The target was the mycothiol-dependent maleylpyruvate isomerase metal-binding domain-containing protein, from bacteria.

Target sequence: MAAKAEALAKQFEAKVQEATAVLDRLSDADWKKTTSAEKWTVGVVAHHMAGGHEGIAGIIKTVAGGQSISNFTMDMLHDMNAKHAQEHAKATKAETVALHKKSAAAAAAVLRGLSDTDLAKSGTVLTGMPPMSVEQVVGGILLNHIDEHLKSIRATVGA

Starting minibinder sequence: MSDEEEEKIFEKIKKKLKKIKGKFDPELVDKFEDLISIKEVFKYFIKKFEEGGFDIEKYLEEFLADTDGMIILVAFLYNYLKKLAKK

Folding the sequences together gives this model.
Amino acid sequence: MAAKAEALAKQFEAKVQEATAVLDRLSDADWKKTTSAEKWTVGVVAHHMAGGHEGIAGIIKTVAGGQSISNFTMDMLHDMNAKHAQEHAKATKAETVALHKKSAAAAAAVLRGLSDTDLAKSGTVLTGMPPMSVEQVVGGILLNHIDEHLKSIRATVGA
Amino acid sequence: MSDEEEEKIFEKIKKKLKKIKGKFDPELVDKFEDLISIKEVFKYFIKKFEEGGFDIEKYLEEFLADTDGMIILVAFLYNYLKKLAKK
């Protein structure tokens, strides 16, 4: 296990634990409030954030394997997110926290499997944009995805 | 693209950022604005979109439409800035 990969996994797990603490404290009323940034309920934002751990880890695994994502546009990402929001509009807090923990465990396992060589590998992650290294996807996307959605939840509920 | 055209695009982006700052995390919006205020980063960004045949205003609207798009865009620009710093 590379020292860099372990440090990134620990940083990720710390953010996951912070998000879990916030989600656990939300009231039913909080869950139904609408966020300014996403324009979704807090519940949908939490569920989107939770599923994102494993989703982004899949991209990390692809690039670490020496591959690129061959066809993935911003329109496709927006459609996926809108479809997810519609399909999971009624997800409960218990279901969402369970997904959050399971998805996070899967992502942490991917991170801990990365060598220093893997972290330096680059590939295309979004069609038409320059390639990113594995390390850049972790720091620039995986970690920030939690931070920004959690900030939005906190801002909406006053926490 | 001429310097005048680049300046017009830059000013349009700044106006859009002012409109959305109350919607998104202001720290994220400020980070994006800081990155594009570095002339070499902005020129790189414009050049890459032009090379791809993309309408830069349309694609900026897609990225600035939600939090996930903004995160991705900031990650790309920050990566280029780090490459410049290693020269």
């Amino acid at each position: 296990m590379a020292a860099k990969a372990e440090a990134l996994a620990k940083q990720f797990e710390a953010k996951v634990q912070e998000a879990t603490a916030v989600l656990d404290r939300l009231s039913d009323a909080d869950w139904k409030k609408t966020t300014s940034a996403e324009k979704w309920t807090v519940g949908v934002v939490a569920h989107h954030m939770a599923g994102g751990h494993e989703g982004i880890a899949g991209i990390i695994k692809t690039v670490a394997g020496g591959q690129s994502i061959s066809n993935f546009t911003m329109d496709m990402l927006h459609d996926m997110n809108a479809k997810h929001a519609q399909e999971h509009a009624k997800a409960t807090k218990a279901e969402t926290v369970a997904l959050h923990k399971k998805s996070a465990a899967a992502a942490a396992a991917v991170l801990r499997g990365l060598s220093d060589t893997d972290l330096a590998k680059s590939g295309t992650v979004l069609t038409g944009m320059p390639p990113m290294s594995v390390e850049q996807v972790v720091g620039g996307i995986l970690l920030n995805h939690i931070d920004e959605h959690l900030k939005s939840i906190r801002a909406t509920v006053g926490a | 693209m001429s310097d005048e055209e680049e300046e017009k695009i830059f000013e349009k982006i700044k106006k859009k950022l002012k409109k959305i700052k109350g919607k998104f995390d202001p720290e994220l919006v400020d980070k994006f604005e800081d990155l594009i205020s570095i002339k070499e980063v902005f020129k790189y960004f414009i050049k890459k979109f032009e090379e791809g045949g993309f309408d830069i205003e349309k694609y900026l609207e897609e990225f600035l439409a939600d939090t996930d798009g903004m995160i991705i865009l900031v990650a790309f620009l920050y990566n280029y800035l780090k490459k410049l710093a290693k020269k």

Every structure and binding outcome described here was predicted by computation, and none was measured.

Trial 1 made the mutations K23F/D25Y/G69E, and predicted binding was greatly reduced. In the starting design, binder K23 had rested against target A37, loop residue D25 had formed a salt bridge with target K151, and G69 in helix 5 had only grazed target M74. The variant could not be placed reliably, so its contacts were unknown. Losing the salt bridge or crowding the space beside the glycine could have hurt, but the effects could not be separated.

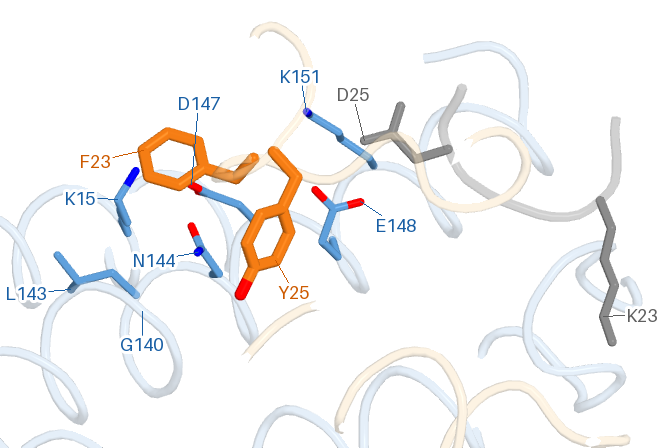
D25Y and K23F laid onto the earlier design's pose near target K15, N144, E148 and K151, with old side chains in gray, new ones in orange and target residues in blue. Each close-up shows one of several predicted models, with close polar atoms joined by dashes; the text goes by what most predictions agree on, which may be fewer bonds.

Trial 2 tried A75Q in helix 5, which left predicted binding unchanged. The alanine had sat against target G140, and the longer glutamine also reached M132 and I141. Binder I71 gained contact with target I141, while binder Y44 lost target P130. There was evidently room for a larger side chain, but no clear reward for it. The starting design remained the current lead.

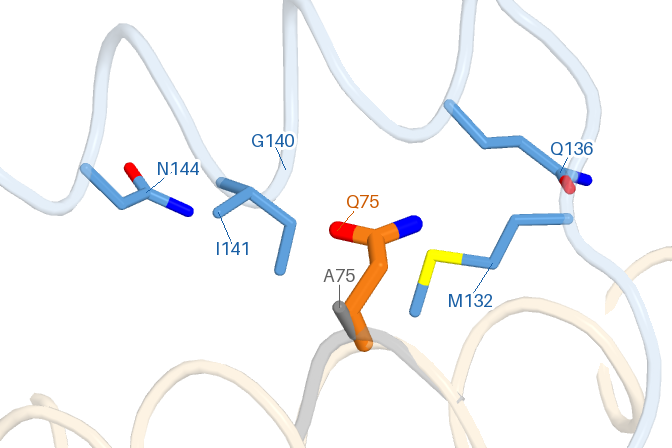
A75Q with target M132, Q136, G140, I141 and N144.

In trial 3, F76I scored about level with the current lead and was not kept. Binder F76, in helix 5, had lain across target L126, M129, P130 and M132, a nonpolar patch on a loop. Isoleucine gave up L126 but held the rest, suggesting that a hydrophobic side chain could serve here without an aromatic ring.

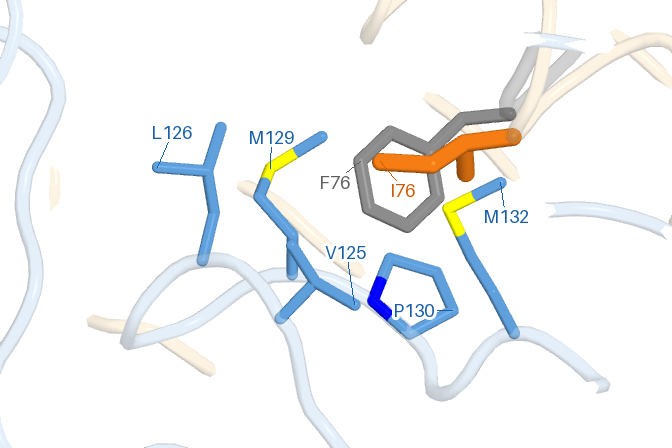
F76I beside target V125, L126, M129, P130 and M132.

Trial 4 introduced D68N, and the variant was far inferior by the score. From helix 5, the binder's aspartate had hydrogen-bonded to target H48, N81, H145 and H149. Asparagine kept the histidine bonds but lost N81, and binder F76 slipped off target L126. Since asparagine is nearly the same shape as aspartate but neutral, the negative charge probably mattered. Histidine clusters often hold a metal together with a carboxylate, although these contacts did not establish that a metal was involved.

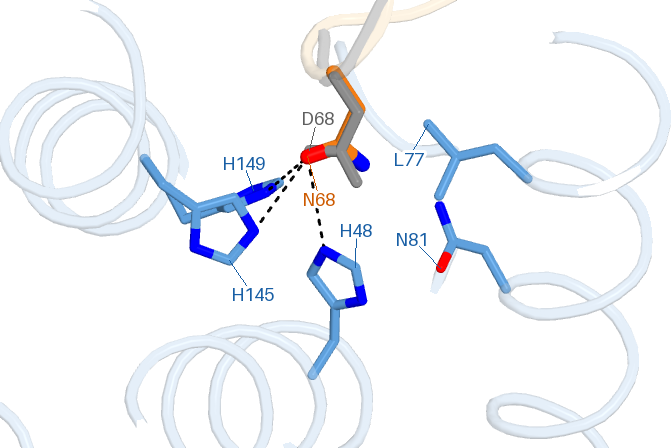
D68N among target H48, L77, N81, H145 and H149.

Trial 5 combined K23S/D68L/F76I, and predicted binding fell sharply. No dependable pose emerged to show what became of the contacts with target A37, the histidines or the nonpolar loop. F76I had been tolerated alone, and leucine can offer the histidines neither charge nor side-chain hydrogen bonds. D68L was therefore the likeliest cause, though this trial did not isolate it.

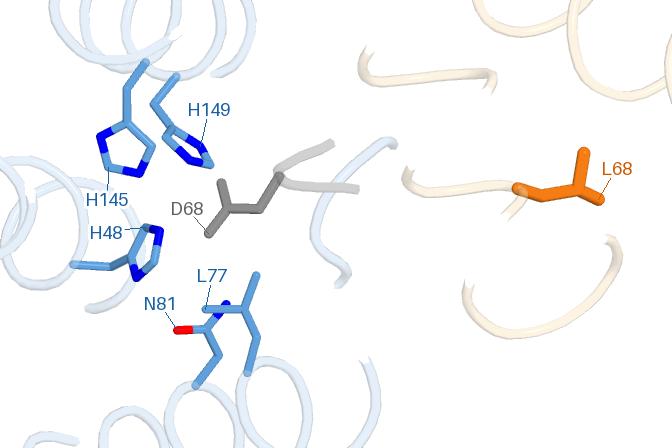
D68L laid onto the earlier design's pose, with target H48, L77, N81, H145 and H149.

With K23R, in trial 6, predicted binding was improved. The lysine in binder helix 1 had simply leaned on target A37. Arginine kept that contact, packed against K39 and formed hydrogen bonds with S36 and A37, some through its own backbone. Elsewhere, binder F45 met target M129. Arginine's guanidinium group is well suited to donating hydrogen bonds to exposed backbone, and the firmer hold on this loop seemed to outweigh the nearby positive charge of target K39. This variant became the current lead.

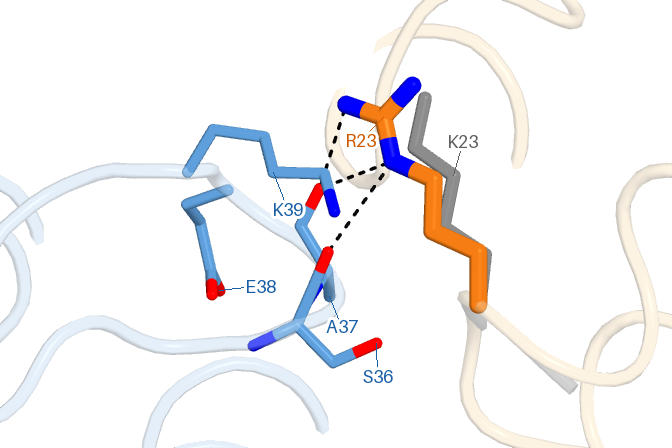
K23R against target S36, A37, E38 and K39.

Trial 7 tested F49I in helix 3, and predicted binding stayed about the same. The phenylalanine had packed against target M129, whereas isoleucine made no lasting contact with the target. Binder F45 and F63 also lost M129. That these losses cost so little suggested that extensive coverage of this methionine was dispensable. The current lead kept F49.

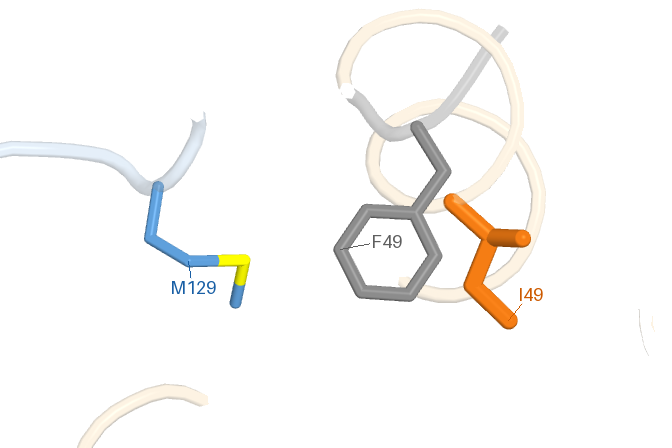
F49I near target M129.

Trial 8 brought together E62K/N79Q/L81K, which was superior by the score. In binder helix 4, E62 had placed a negative charge near target D75. Lysine turned that mismatch into a salt bridge, packed against target M74 and D75, and retained the backbone hydrogen bond to target H78.

In helix 5, binder N79 had hydrogen-bonded to target Q136. The longer glutamine bonded instead to S133 and the backbone of P131, while packing on M132 and Q136. Target Q136 found new hydrogen-bond partners in binder K82 and the backbone of binder A75, and that alanine also met target M132. The contact between binder F45 and target M129 was lost. Binder position 81 had no steady target contact as either leucine or lysine. Charge matching and the rearranged hydrogen bonds were both plausible sources of the gain, but no mutation could be credited alone. All three were carried forward in the current lead.

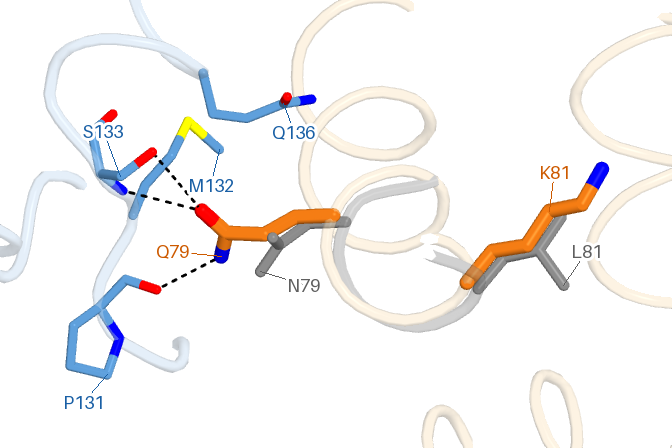
N79Q and L81K, with target P131, M132, S133 and Q136.

Trial 9 made D66V/I72S/F76T, and the result was far inferior by the score. Binder loop residue D66 had hydrogen-bonded to target H78, I72 in helix 5 had brushed several hydrophobic target residues, and F76 had covered the nonpolar loop. The variant had no trustworthy pose. Valine removed a hydrogen-bonding group, while serine and threonine put small polar groups where hydrophobic bulk had been, so any of these changes might have contributed.

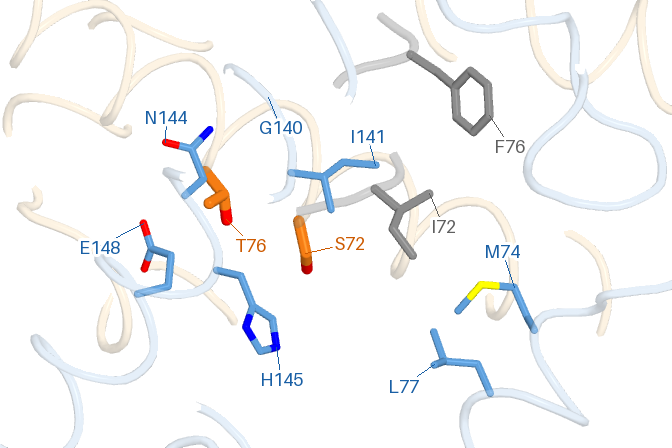
F76T and I72S laid onto the earlier design's pose, with target M74, L77, G140, I141, N144, H145 and E148.

L28F, in trial 10, made no appreciable difference to predicted binding and was set aside. Both side chains packed against target E148 from binder helix 2, so the ring found no new partner. Binder I71 gained target I141, but binder D25 and T67 lost some packing, and K82 lost its bond to target Q136.

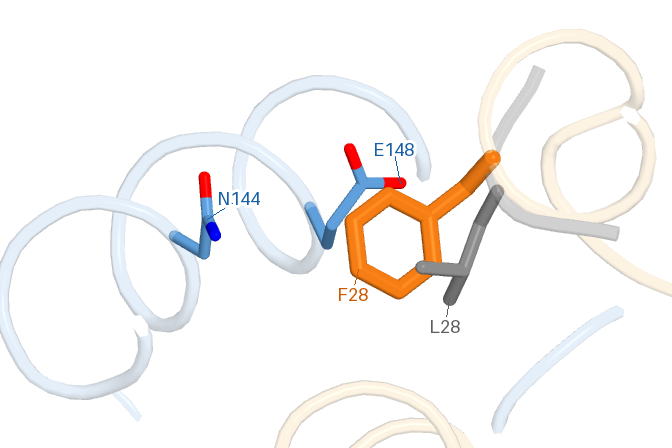
L28F beside target N144 and E148.

Trial 11 tested D68S, and predicted binding was reduced. The short serine made only glancing contact with the target histidines and N81, to which aspartate had hydrogen-bonded. Binder D25 also lost packing on target K151, and binder K82 lost its bond to target Q136. As with asparagine, the result pointed to a need for the carboxylate, although the contacts did not explain why serine's penalty was milder. D68 stayed in the current lead.

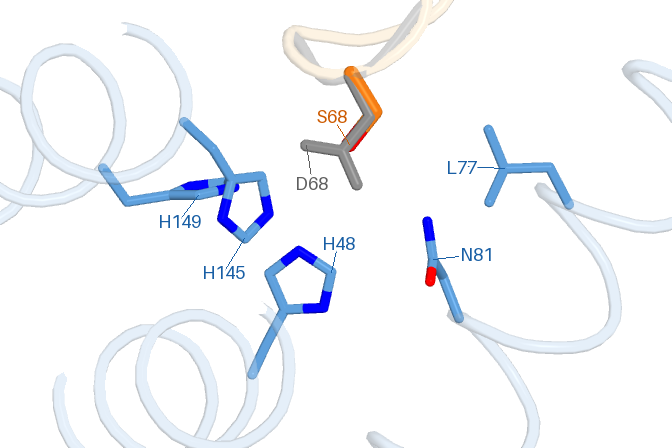
D68S among target H48, L77, N81, H145 and H149.

For trial 12 the mutation was Y78H, and predicted binding was unchanged. Tyrosine and histidine alike only skimmed target Q136 from binder helix 5, as fitted a position on the rim of the interface. The bond from binder K82 to target Q136 disappeared without evident cost, and the mutation was not adopted.

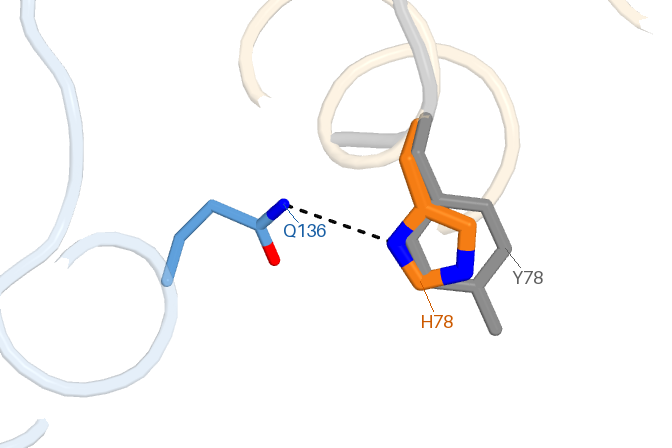
Y78H near target Q136.

Trial 13 tried K82R, which was neither superior nor inferior by the score. The binder's helix 5 lysine had hydrogen-bonded to target Q136, while arginine lay only loosely against E135 and Q136, forming no salt bridge with the glutamate. The lysine's bond again appeared to contribute little, and the current lead stood.

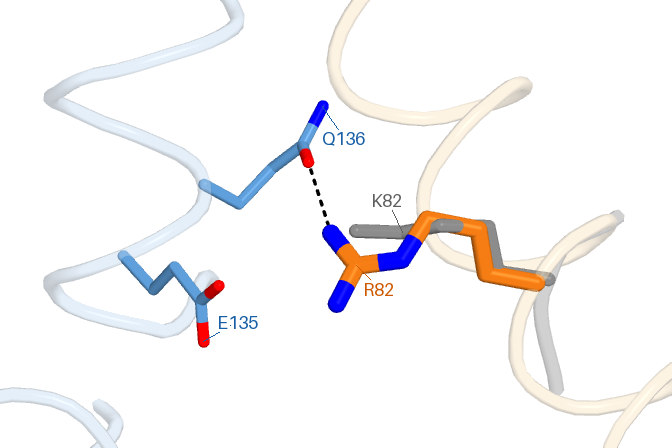
K82R with target E135 and Q136.

Trial 14 combined D25T/F63W/Y78M, and predicted binding was much reduced. At binder position 25, threonine relieved the like-charge pairing with target E148 and hydrogen-bonded to it, but gave up the salt bridge to K151. In helix 4, tryptophan kept F63's contacts with target M74 and L126 but lost M129. Methionine, like the tyrosine before it, scarcely reached target Q136. Binder R23 also lost part of its hold on the target's S36 to K39 loop.

The missing salt bridge, the bulkier ring or the loosened arginine could each have mattered. Loss of contact between binder position 63 and target M129 seemed an insufficient explanation, since it had been harmless in trial 7.

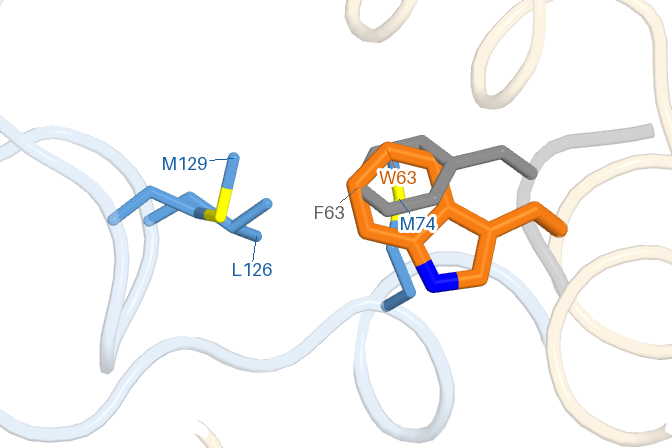
F63W against target M74, L126 and M129.

In trial 15, D66E left predicted binding essentially where it was. The binder's aspartate had hydrogen-bonded to target H78. Glutamate kept that bond, packed against the histidine and reached target N81 as well. The added contacts brought no clear gain, perhaps because a longer, more flexible side chain costs more to hold still. D66 was retained.

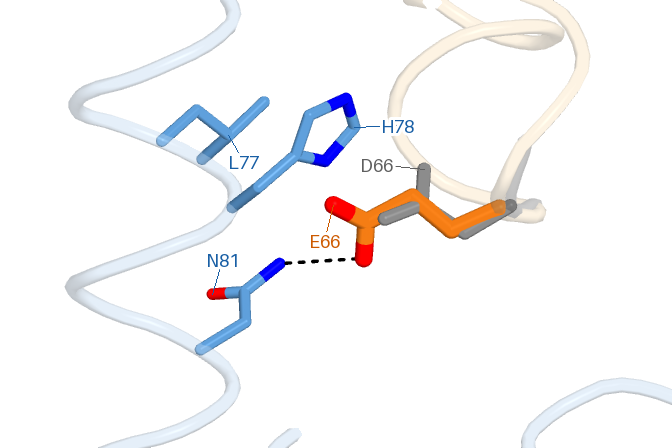
D66E with target L77, H78 and N81.

The best design overall came from trial 8 and carried K23R/E62K/N79Q/L81K. It was far superior to the starting design by the score, and its interface was predicted with confidence.

Final sequence: MSDEEEEKIFEKIKKKLKKIKGRFDPELVDKFEDLISIKEVFKYFIKKFEEGGFDIEKYLEKFLADTDGMIILVAFLYQYKKKLAKK

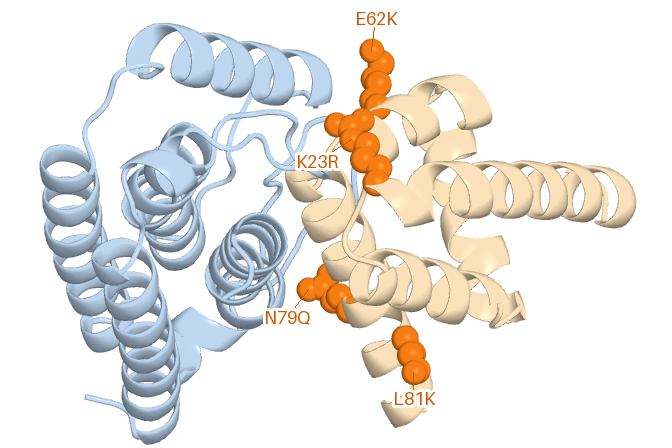
The whole final complex, with the target in pale blue, the binder in pale orange and side chains that differ from the start as orange spheres.

Above all, the predictions favored an aspartate at binder position 68, facing target H48, N81, H145 and H149. They preferred arginine to lysine at position 23, where it could hydrogen-bond to the backbone of target S36 and A37. As a group, they also favored lysine at 62 opposite target D75, glutamine at 79 reaching target P131 and S133, and lysine at 81, which had no evident interface role.

Around these anchors, the favored designs kept hydrophobic side chains at binder 63 and 76 against the target's L126 to M132 loop, with isoleucine acceptable at 76. They also kept an acidic residue at 66 beside target H78 and an aspartate at 25 paired with target K151. Binder positions 28, 49, 75, 78 and 82 tolerated the single substitutions tried, without predicted benefit.

The clearest thing to avoid was a neutral residue at binder 68. Replacing D25, enlarging G69 or F63, making 66 nonpolar, and making 72 or 76 small and polar all called for caution, though those changes were seen only in combinations that reduced predicted binding.